Nanobody mutations at the interface with a Bacillales quinol monooxygenase

The target is a quinol monooxygenase from Bacillales. The binding site spans helices and neighbouring strands, and mixes nonpolar side chains with polar and charged ones.

Target sequence: MEKFGIYGKLIAKEGEREQLEAILLEAAESLQNHDDCELYLVSVAPEDSNAVYVYEVWSSENAHQASLSLKSTQTLIQRAKPILAGMERISTLVPRGGKGI

Starting nanobody (VHH): QLQLVETGGGLVKPGGSLRLSCVVSGFTVSKSDLAWVRQAPGKELEWVSSIKPILGKTYYEDSVKGRFTISTDNAKNTLYLQMSSLKPEDTAVYYCARTFELSIKGGYDHWGQGTQVTVSS

A model of the two together, with the target as the first chain:
Amino acid sequence: MEKFGIYGKLIAKEGEREQLEAILLEAAESLQNHDDCELYLVSVAPEDSNAVYVYEVWSSENAHQASLSLKSTQTLIQRAKPILAGMERISTLVPRGGKGI
Amino acid sequence: QLQLVETGGGLVKPGGSLRLSCVVSGFTVSKSDLAWVRQAPGKELEWVSSIKPILGKTYYEDSVKGRFTISTDNAKNTLYLQMSSLKPEDTAVYYCARTFELSIKGGYDHWGQGTQVTVSS
């Protein structure tokens, strides 16, 4: 089955990046026992001061569609929405393998 | 004001069919990503099916593939779920939902009230 990768960034309102990062890290922790999520990587870039980057790998595109109904996803959206200025999809990817997956 | 209203649920015997409707107001189904999700008693929400009209794609959870069909009627601004070959494990409250528009973090930002489907002898 073809794996599904999605890479993007969430853009916080001014002064809110640290809170947004914390919300995303909590979402990542809640997925530790969710086998269909193979990777949920939260990153920041020094040159992009309001953004938090997320790279996700799911076992399939259907698994990613199903993830939208998870409590962790619903909680993430509820907590993040007031502090978000936007989101940007950088790429949709087909993971072919690698260390750590 | 955004509203989604589900109808069409009921009691049906195994092997039977139902069509669920979700009438939408405040936004356009033809330009929105939409889903059906369900919740069985004592269980978490389970994704059932999604439609992305602009991409022309539909998606189905494995256990419903071949039995359920998601569709829209743009003139009526309505989302449908045609369910056939129903099984007791399909018993749940069914919700229609709009996906969050900012595309890399999908989620559901608006929900209907739900409609009960009961599959029982």

All structures and binding changes are computational predictions, not measurements. Residues are numbered sequentially along each chain, without an antibody scheme. Each design is built on and compared with the incumbent, the best design so far.

Design 1. F100K+G107R is predicted to compromise binding severely. In the starting binder's CDR3, F100 rests against target I77 and M87, and G107 grazes target L68 and T73. The variant cannot be placed reliably. Two positive charges plausibly suit this largely nonpolar surface poorly, and neither is kept.

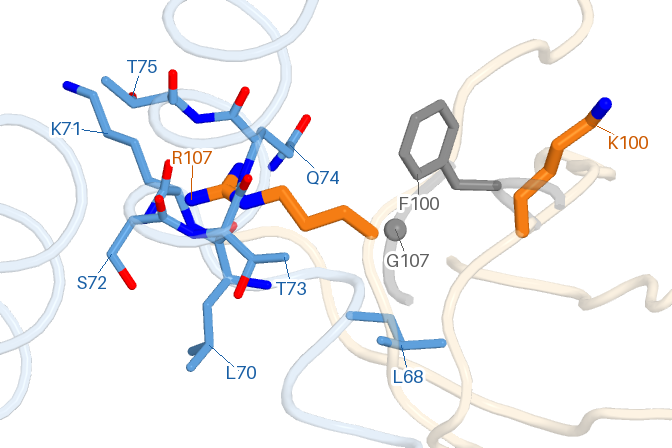
F100K+G107R is overlaid on the earlier pose near target L68, T73 and Q74, with old side chains gray, new ones orange and target residues blue. Each close-up shows one of several predicted models, with close polar atoms joined by dashes; some don't hold up in repeat predictions, and the text doesn't count them.

Design 2. Benchmarked against the incumbent, G106V ranks lower for predicted binding. Binder G106 lightly touches target L68 and T73, whereas the valine variant has no dependable binding mode. In this version of the loop, a branched side chain may be hard to accommodate. The starting design stands.

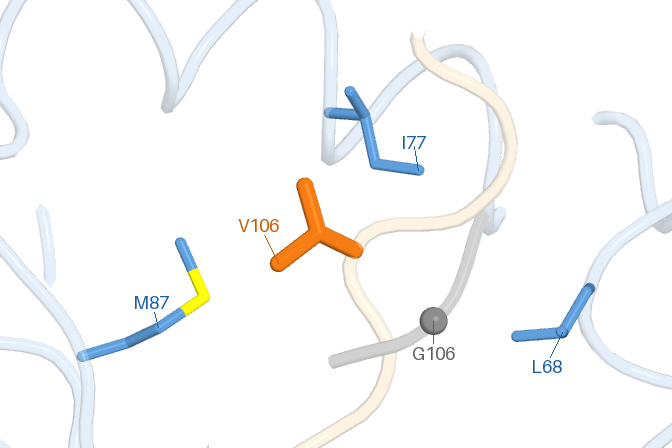
G106V is shown with target L68, I77 and M87.

Design 3. The binder with T99M+I104R+G106M+Y108W is expected to bind less tightly than the incumbent. Originally, binder I104 lies against target G8, K9, L10 and R89, and binder Y108 against target L68 and S69, while binder T99 and G106 skim target L68. The new contacts are uncertain. Arginine near target K9 and R89 could be repelled, but its effect is not isolated. All four mutations are dropped.

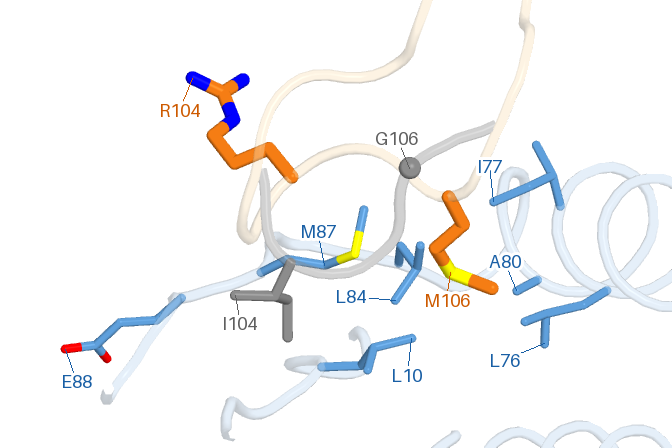
I104R+G106M is overlaid on the earlier pose near target L10, L76, I77 and M87.

Design 4. With Y108N, predicted binding holds about level. The tyrosine's packing against target L68 and S69 gives way to a hydrogen bond with S69 and a backbone-to-backbone one with L68. Binder D109 gains a salt bridge to target K81, while binder W47 loses its backbone hydrogen bond to target S69. The gains and losses seem to cancel, and the incumbent keeps Y108.

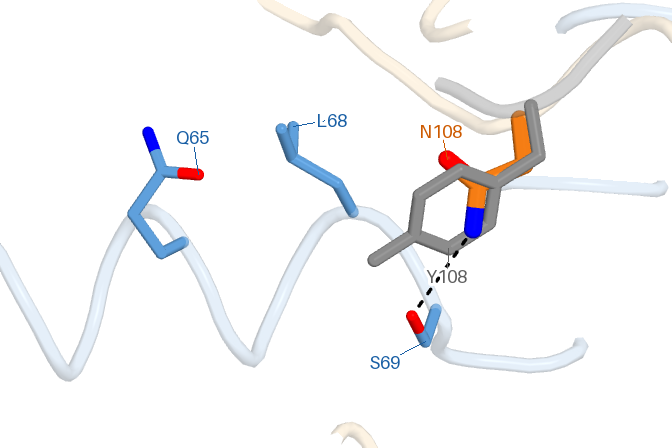
Y108N is shown with target Q65, L68 and S69.

Design 5. In the model, T99R+F100Y+L102Y+G106P appears to weaken binding greatly. Binder F100 and L102 share target M87, with F100 also reaching target I77, and binder T99 and G106 sit at the edge of target L68. No reliable pose emerges for the variant. Added polarity on this nonpolar patch or proline's backbone constraint could be responsible, and the set is discarded.

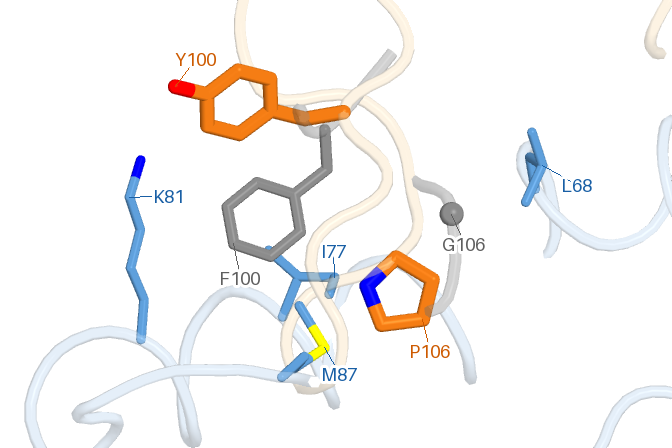
F100Y+G106P is overlaid on the earlier pose near target L68, I77, K81 and M87.

Design 6. Against the incumbent, I54K+S103G+I104V+K105L ranks higher for predicted binding. Binder K105 contacts target L10, Y40 and L76 and hydrogen-bonds to Y40; leucine instead nestles among target L76, I77 and M87, which may avoid the cost of burying a charge. Binder V104 keeps target G8 and L10 and trades K9 and R89 for V54. Binder position 103 exchanges a faint contact with target I6 for a backbone hydrogen bond to target R89. Binder E101 gains a salt bridge to that arginine and a hydrogen bond to target Q65, while binder F100 leaves target M87. Position 54, in the binder's CDR2, has no stable contact before or after. No single mutation can be credited, and all four pass into the new incumbent.

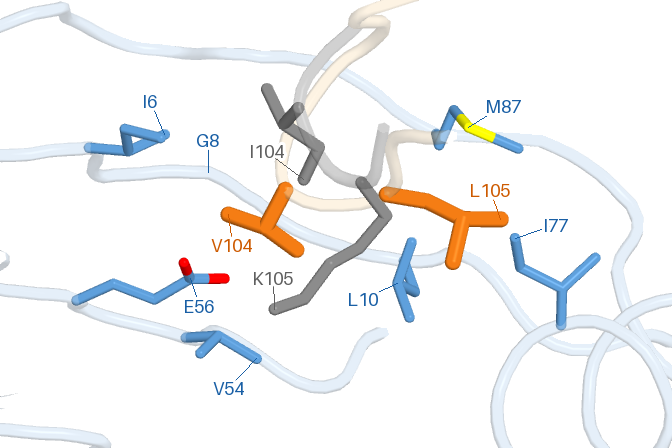
I104V+K105L is shown with target G8, L10, V54, I77 and M87.

Design 7. The binder with Y59H+F100N+L105D+G107A is expected to bind far more weakly than the incumbent. The mutations replace binder Y59, which engages target E61 and Q65, and three CDR3 residues around target I77. The resulting interface is unresolved. A likely liability is aspartate where binder L105 meets target L76, I77 and M87, though the other changes may contribute. None is retained.

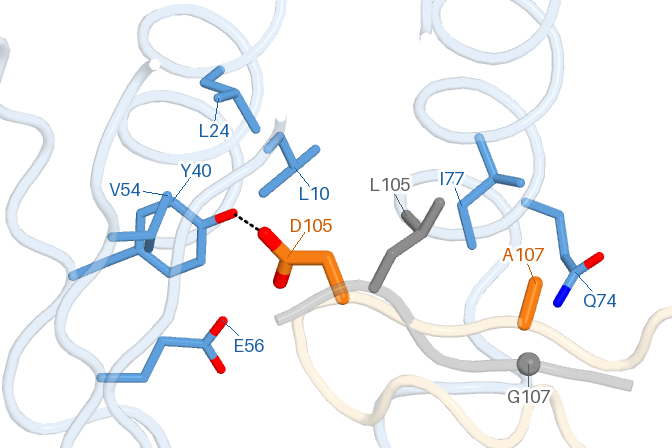
L105D+G107A is shown with target L10, Y40, Q74 and I77.

Design 8. With G107I, predicted binding worsens. Glycine only brushes target L68 and I77, while isoleucine presses against target I77 and K81. Binder L45 and F100 gain target S69 and M87 respectively, but binder L105 loses target L76 and M87. The extra bulk may pull L105 from more valuable contacts, and glycine stays.

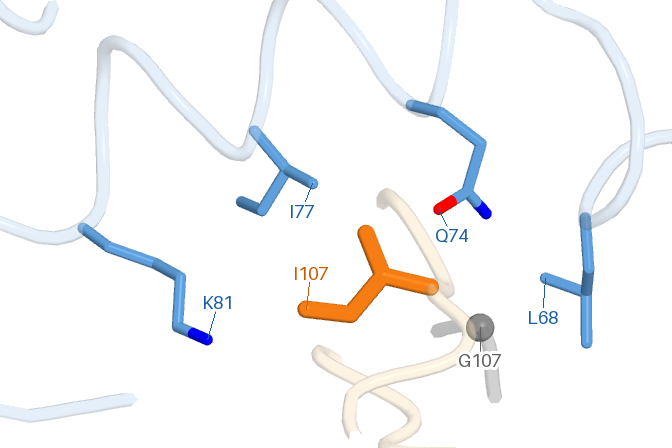
G107I is shown with target L68, Q74, I77 and K81.

Design 9. G103Y+G107I is predicted to compromise binding. Binder G103 makes the backbone hydrogen bond to target R89, and binder G107 lies near target L68 and I77. The variant's placement is uncertain. Because G107I is already unfavorable alone, the tyrosine's share is unclear. The pair is dropped.

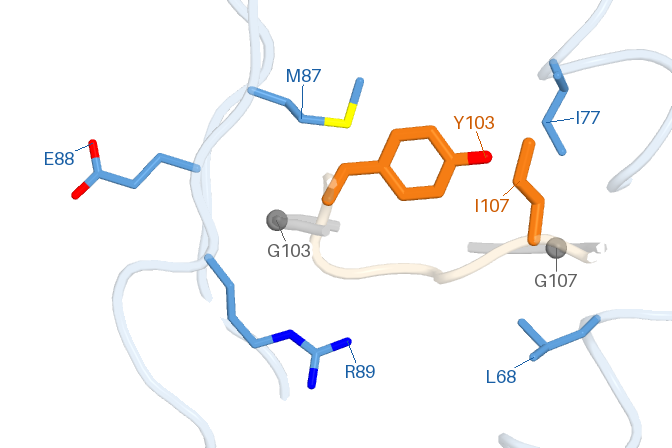
G103Y+G107I is overlaid on the earlier pose near target L68, I77 and R89.

Design 10. Compared with the incumbent, S50N+K52T ranks lower for modelled binding. In CDR2, asparagine preserves serine's hydrogen bond to target Q65, but threonine lacks lysine's light contact with target E61 and Q65. Binder E101 loses its bond to Q65, binder L105 swaps target L76 and M87 for L24, and binder F100 gains target K81. The cost may therefore arise partly in CDR3. Neither mutation is kept.

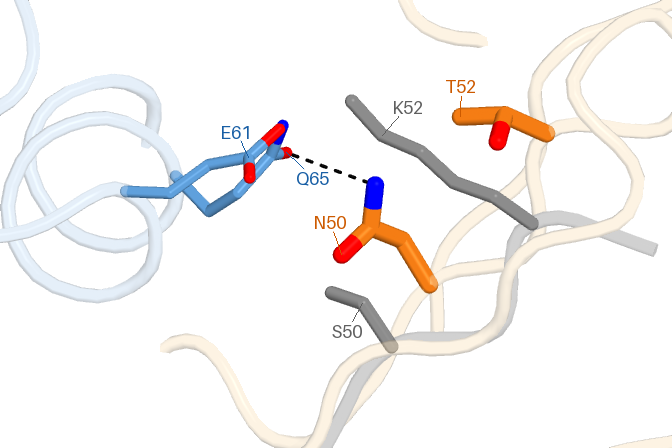
S50N+K52T is shown with target E61 and Q65.

Design 11. The binder with Y59S+G107Y is expected to bind much less tightly than the incumbent. Serine removes the ring that lies along target E61 and Q65 and the hydroxyl bonded to E61, while tyrosine adds bulk where glycine skims target L68 and I77. Either change could hurt, but no trustworthy pose is available. Both are discarded.

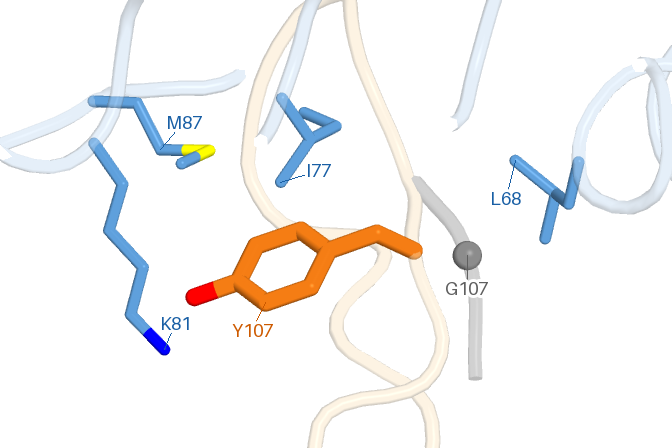
G107Y is shown with target L68, I77, K81 and M87.

Design 12. With Y108W, computed binding declines. Tryptophan retains the contacts with target L68 and S69 and adds Q74. However, binder V104 exchanges target L10 for I6, binder L105 loses target M87, and binder E101 loses its hydrogen bond to target Q65. The larger ring may shift the rest of the loop, and tyrosine stays.

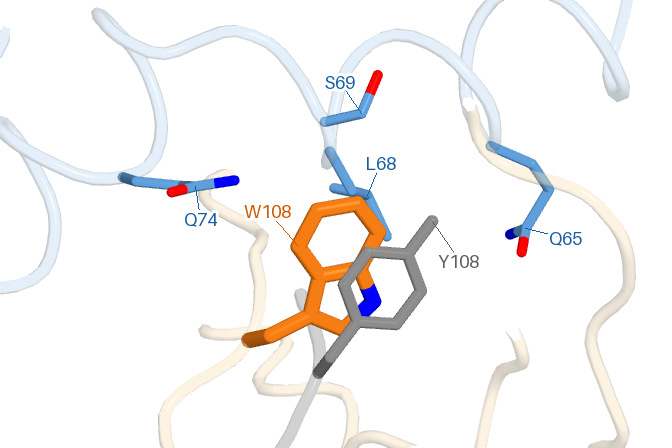
Y108W is shown with target Q65, L68, S69 and Q74.

Design 13. In the model, Y59F+G107A appears roughly neutral. Phenylalanine still lies against target E61 and Q65 but cannot make tyrosine's hydrogen bond to E61. Alanine firms up the contact with target I77, and binder L105 trades target M87 for L24. Unless the two effects offset, the ring at binder position 59 seems to matter more than its hydroxyl. The incumbent is unchanged.

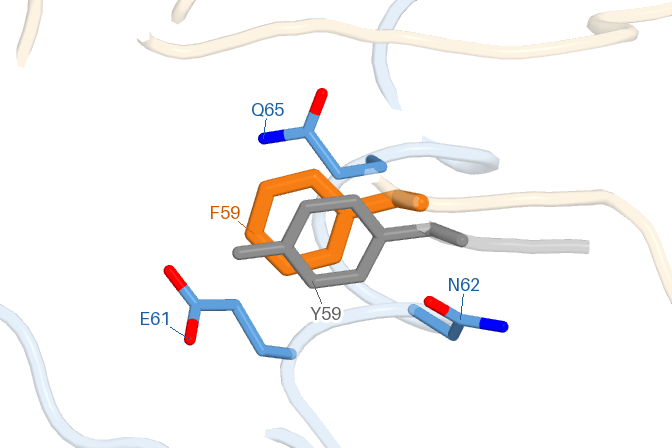
Y59F is shown with target E61, N62 and Q65.

Design 14. Benchmarked against the incumbent, T99I+G106V ranks higher for predicted binding. Both binder positions move from marginal contact to close packing against target L68, and V106 also reaches target H64. This nonpolar coverage apparently outweighs losing the bond from binder E101 to target Q65 and the contact of binder L105 with target M87. G106V alone is unfavorable in design 2, so its fit may depend on I99 or on the mutations from design 6. Both are carried forward.

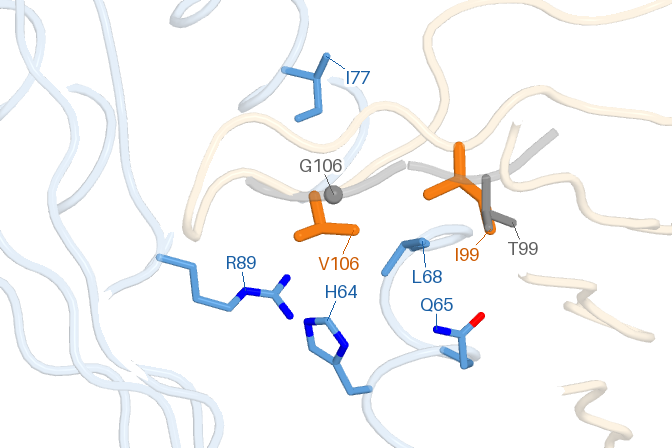
T99I+G106V is shown with target H64, Q65, L68 and I77.

Design 15. The binder with F100I is expected to bind more tightly than the incumbent. Phenylalanine rests on target I77, whereas isoleucine merely grazes target K81, and binder W47 gains a backbone hydrogen bond to target S69. The local contacts do not explain the gain, although a smaller side chain might let the framework settle closer. F100I joins the incumbent.

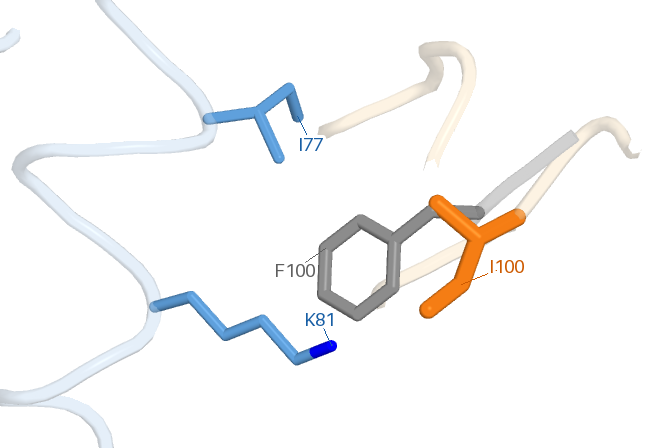
F100I is shown with target I77 and K81.

Design 16. With G103K+Y108Q, predicted binding worsens sharply. Binder G103 bonds through the backbone to target R89, while binder Y108 covers target L68 and S69 and hydrogen-bonds to S69. The variant cannot be positioned with confidence. Since an amide at position 108 is tolerated in design 4, lysine beside target R89 is the likelier cause, although the backgrounds differ. Neither mutation is kept.

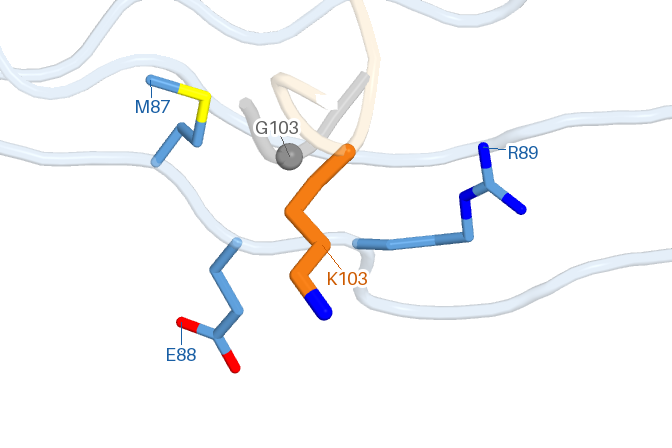
G103K is shown with target M87, E88 and R89.

Design 17. S32Y is predicted to weaken binding. This CDR1 position makes no consistent target contact with either side chain. Elsewhere, binder K52 gains a salt bridge to target E61 and binder L102 gains contact with target L84, so the contacts do not account for the loss. Serine stays.

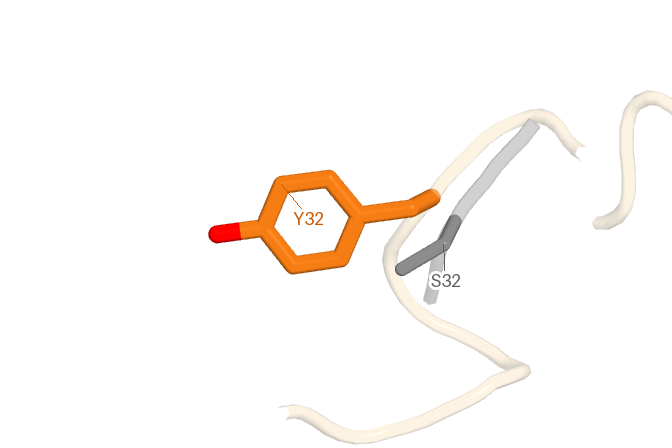
S32Y is shown with no target residue close enough to draw.

The best design overall is design 15, which carries I54K+T99I+F100I+S103G+I104V+K105L+G106V. Its predicted binding is far better than that of the starting nanobody, and its interface is modelled with confidence.

Final nanobody: QLQLVETGGGLVKPGGSLRLSCVVSGFTVSKSDLAWVRQAPGKELEWVSSIKPKLGKTYYEDSVKGRFTISTDNAKNTLYLQMSSLKPEDTAVYYCARIIELGVLVGYDHWGQGTQVTVSS

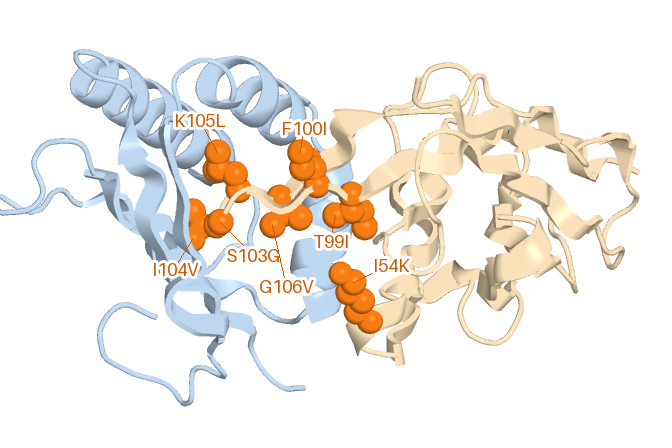
The final complex is shown with the target pale blue, the binder pale orange and the side chains that differ from the start as orange spheres.

The predictions favor a CDR3 that presents medium-sized aliphatic side chains to the target's nonpolar surface. Binder V104 meets the strands at target I6, Y7, G8, L10 and V54, and binder L105 spans target L10, L76 and I77. Binder L102 covers target K81 and M87, while binder I99 and V106, favored as a pair, share target L68. At binder position 100, isoleucine is preferred to phenylalanine despite making less contact. Target R89 is matched by the binder's acidic E101 and a backbone hydrogen bond from its G103.

Along the more polar helical face, the favored binder retains W47 against target N62, Q65, A66 and S69, with hydrogen bonds from its S50 to target Q65 and its Y60 to target N62. It also keeps an aromatic ring at position 59 over target E61 and Q65, and tyrosine at 108 beside target L68 and S69, where asparagine is tolerated in the starting loop.

The predictions disfavor bulk at binder position 107, tryptophan at 108 and tyrosine at 32. Charges introduced at the nonpolar CDR3 positions and large residues at 103 also fare poorly, though that evidence comes only from combined mutations. Added contacts do not by themselves improve modelled binding, so each side chain is best judged together with the loop around it.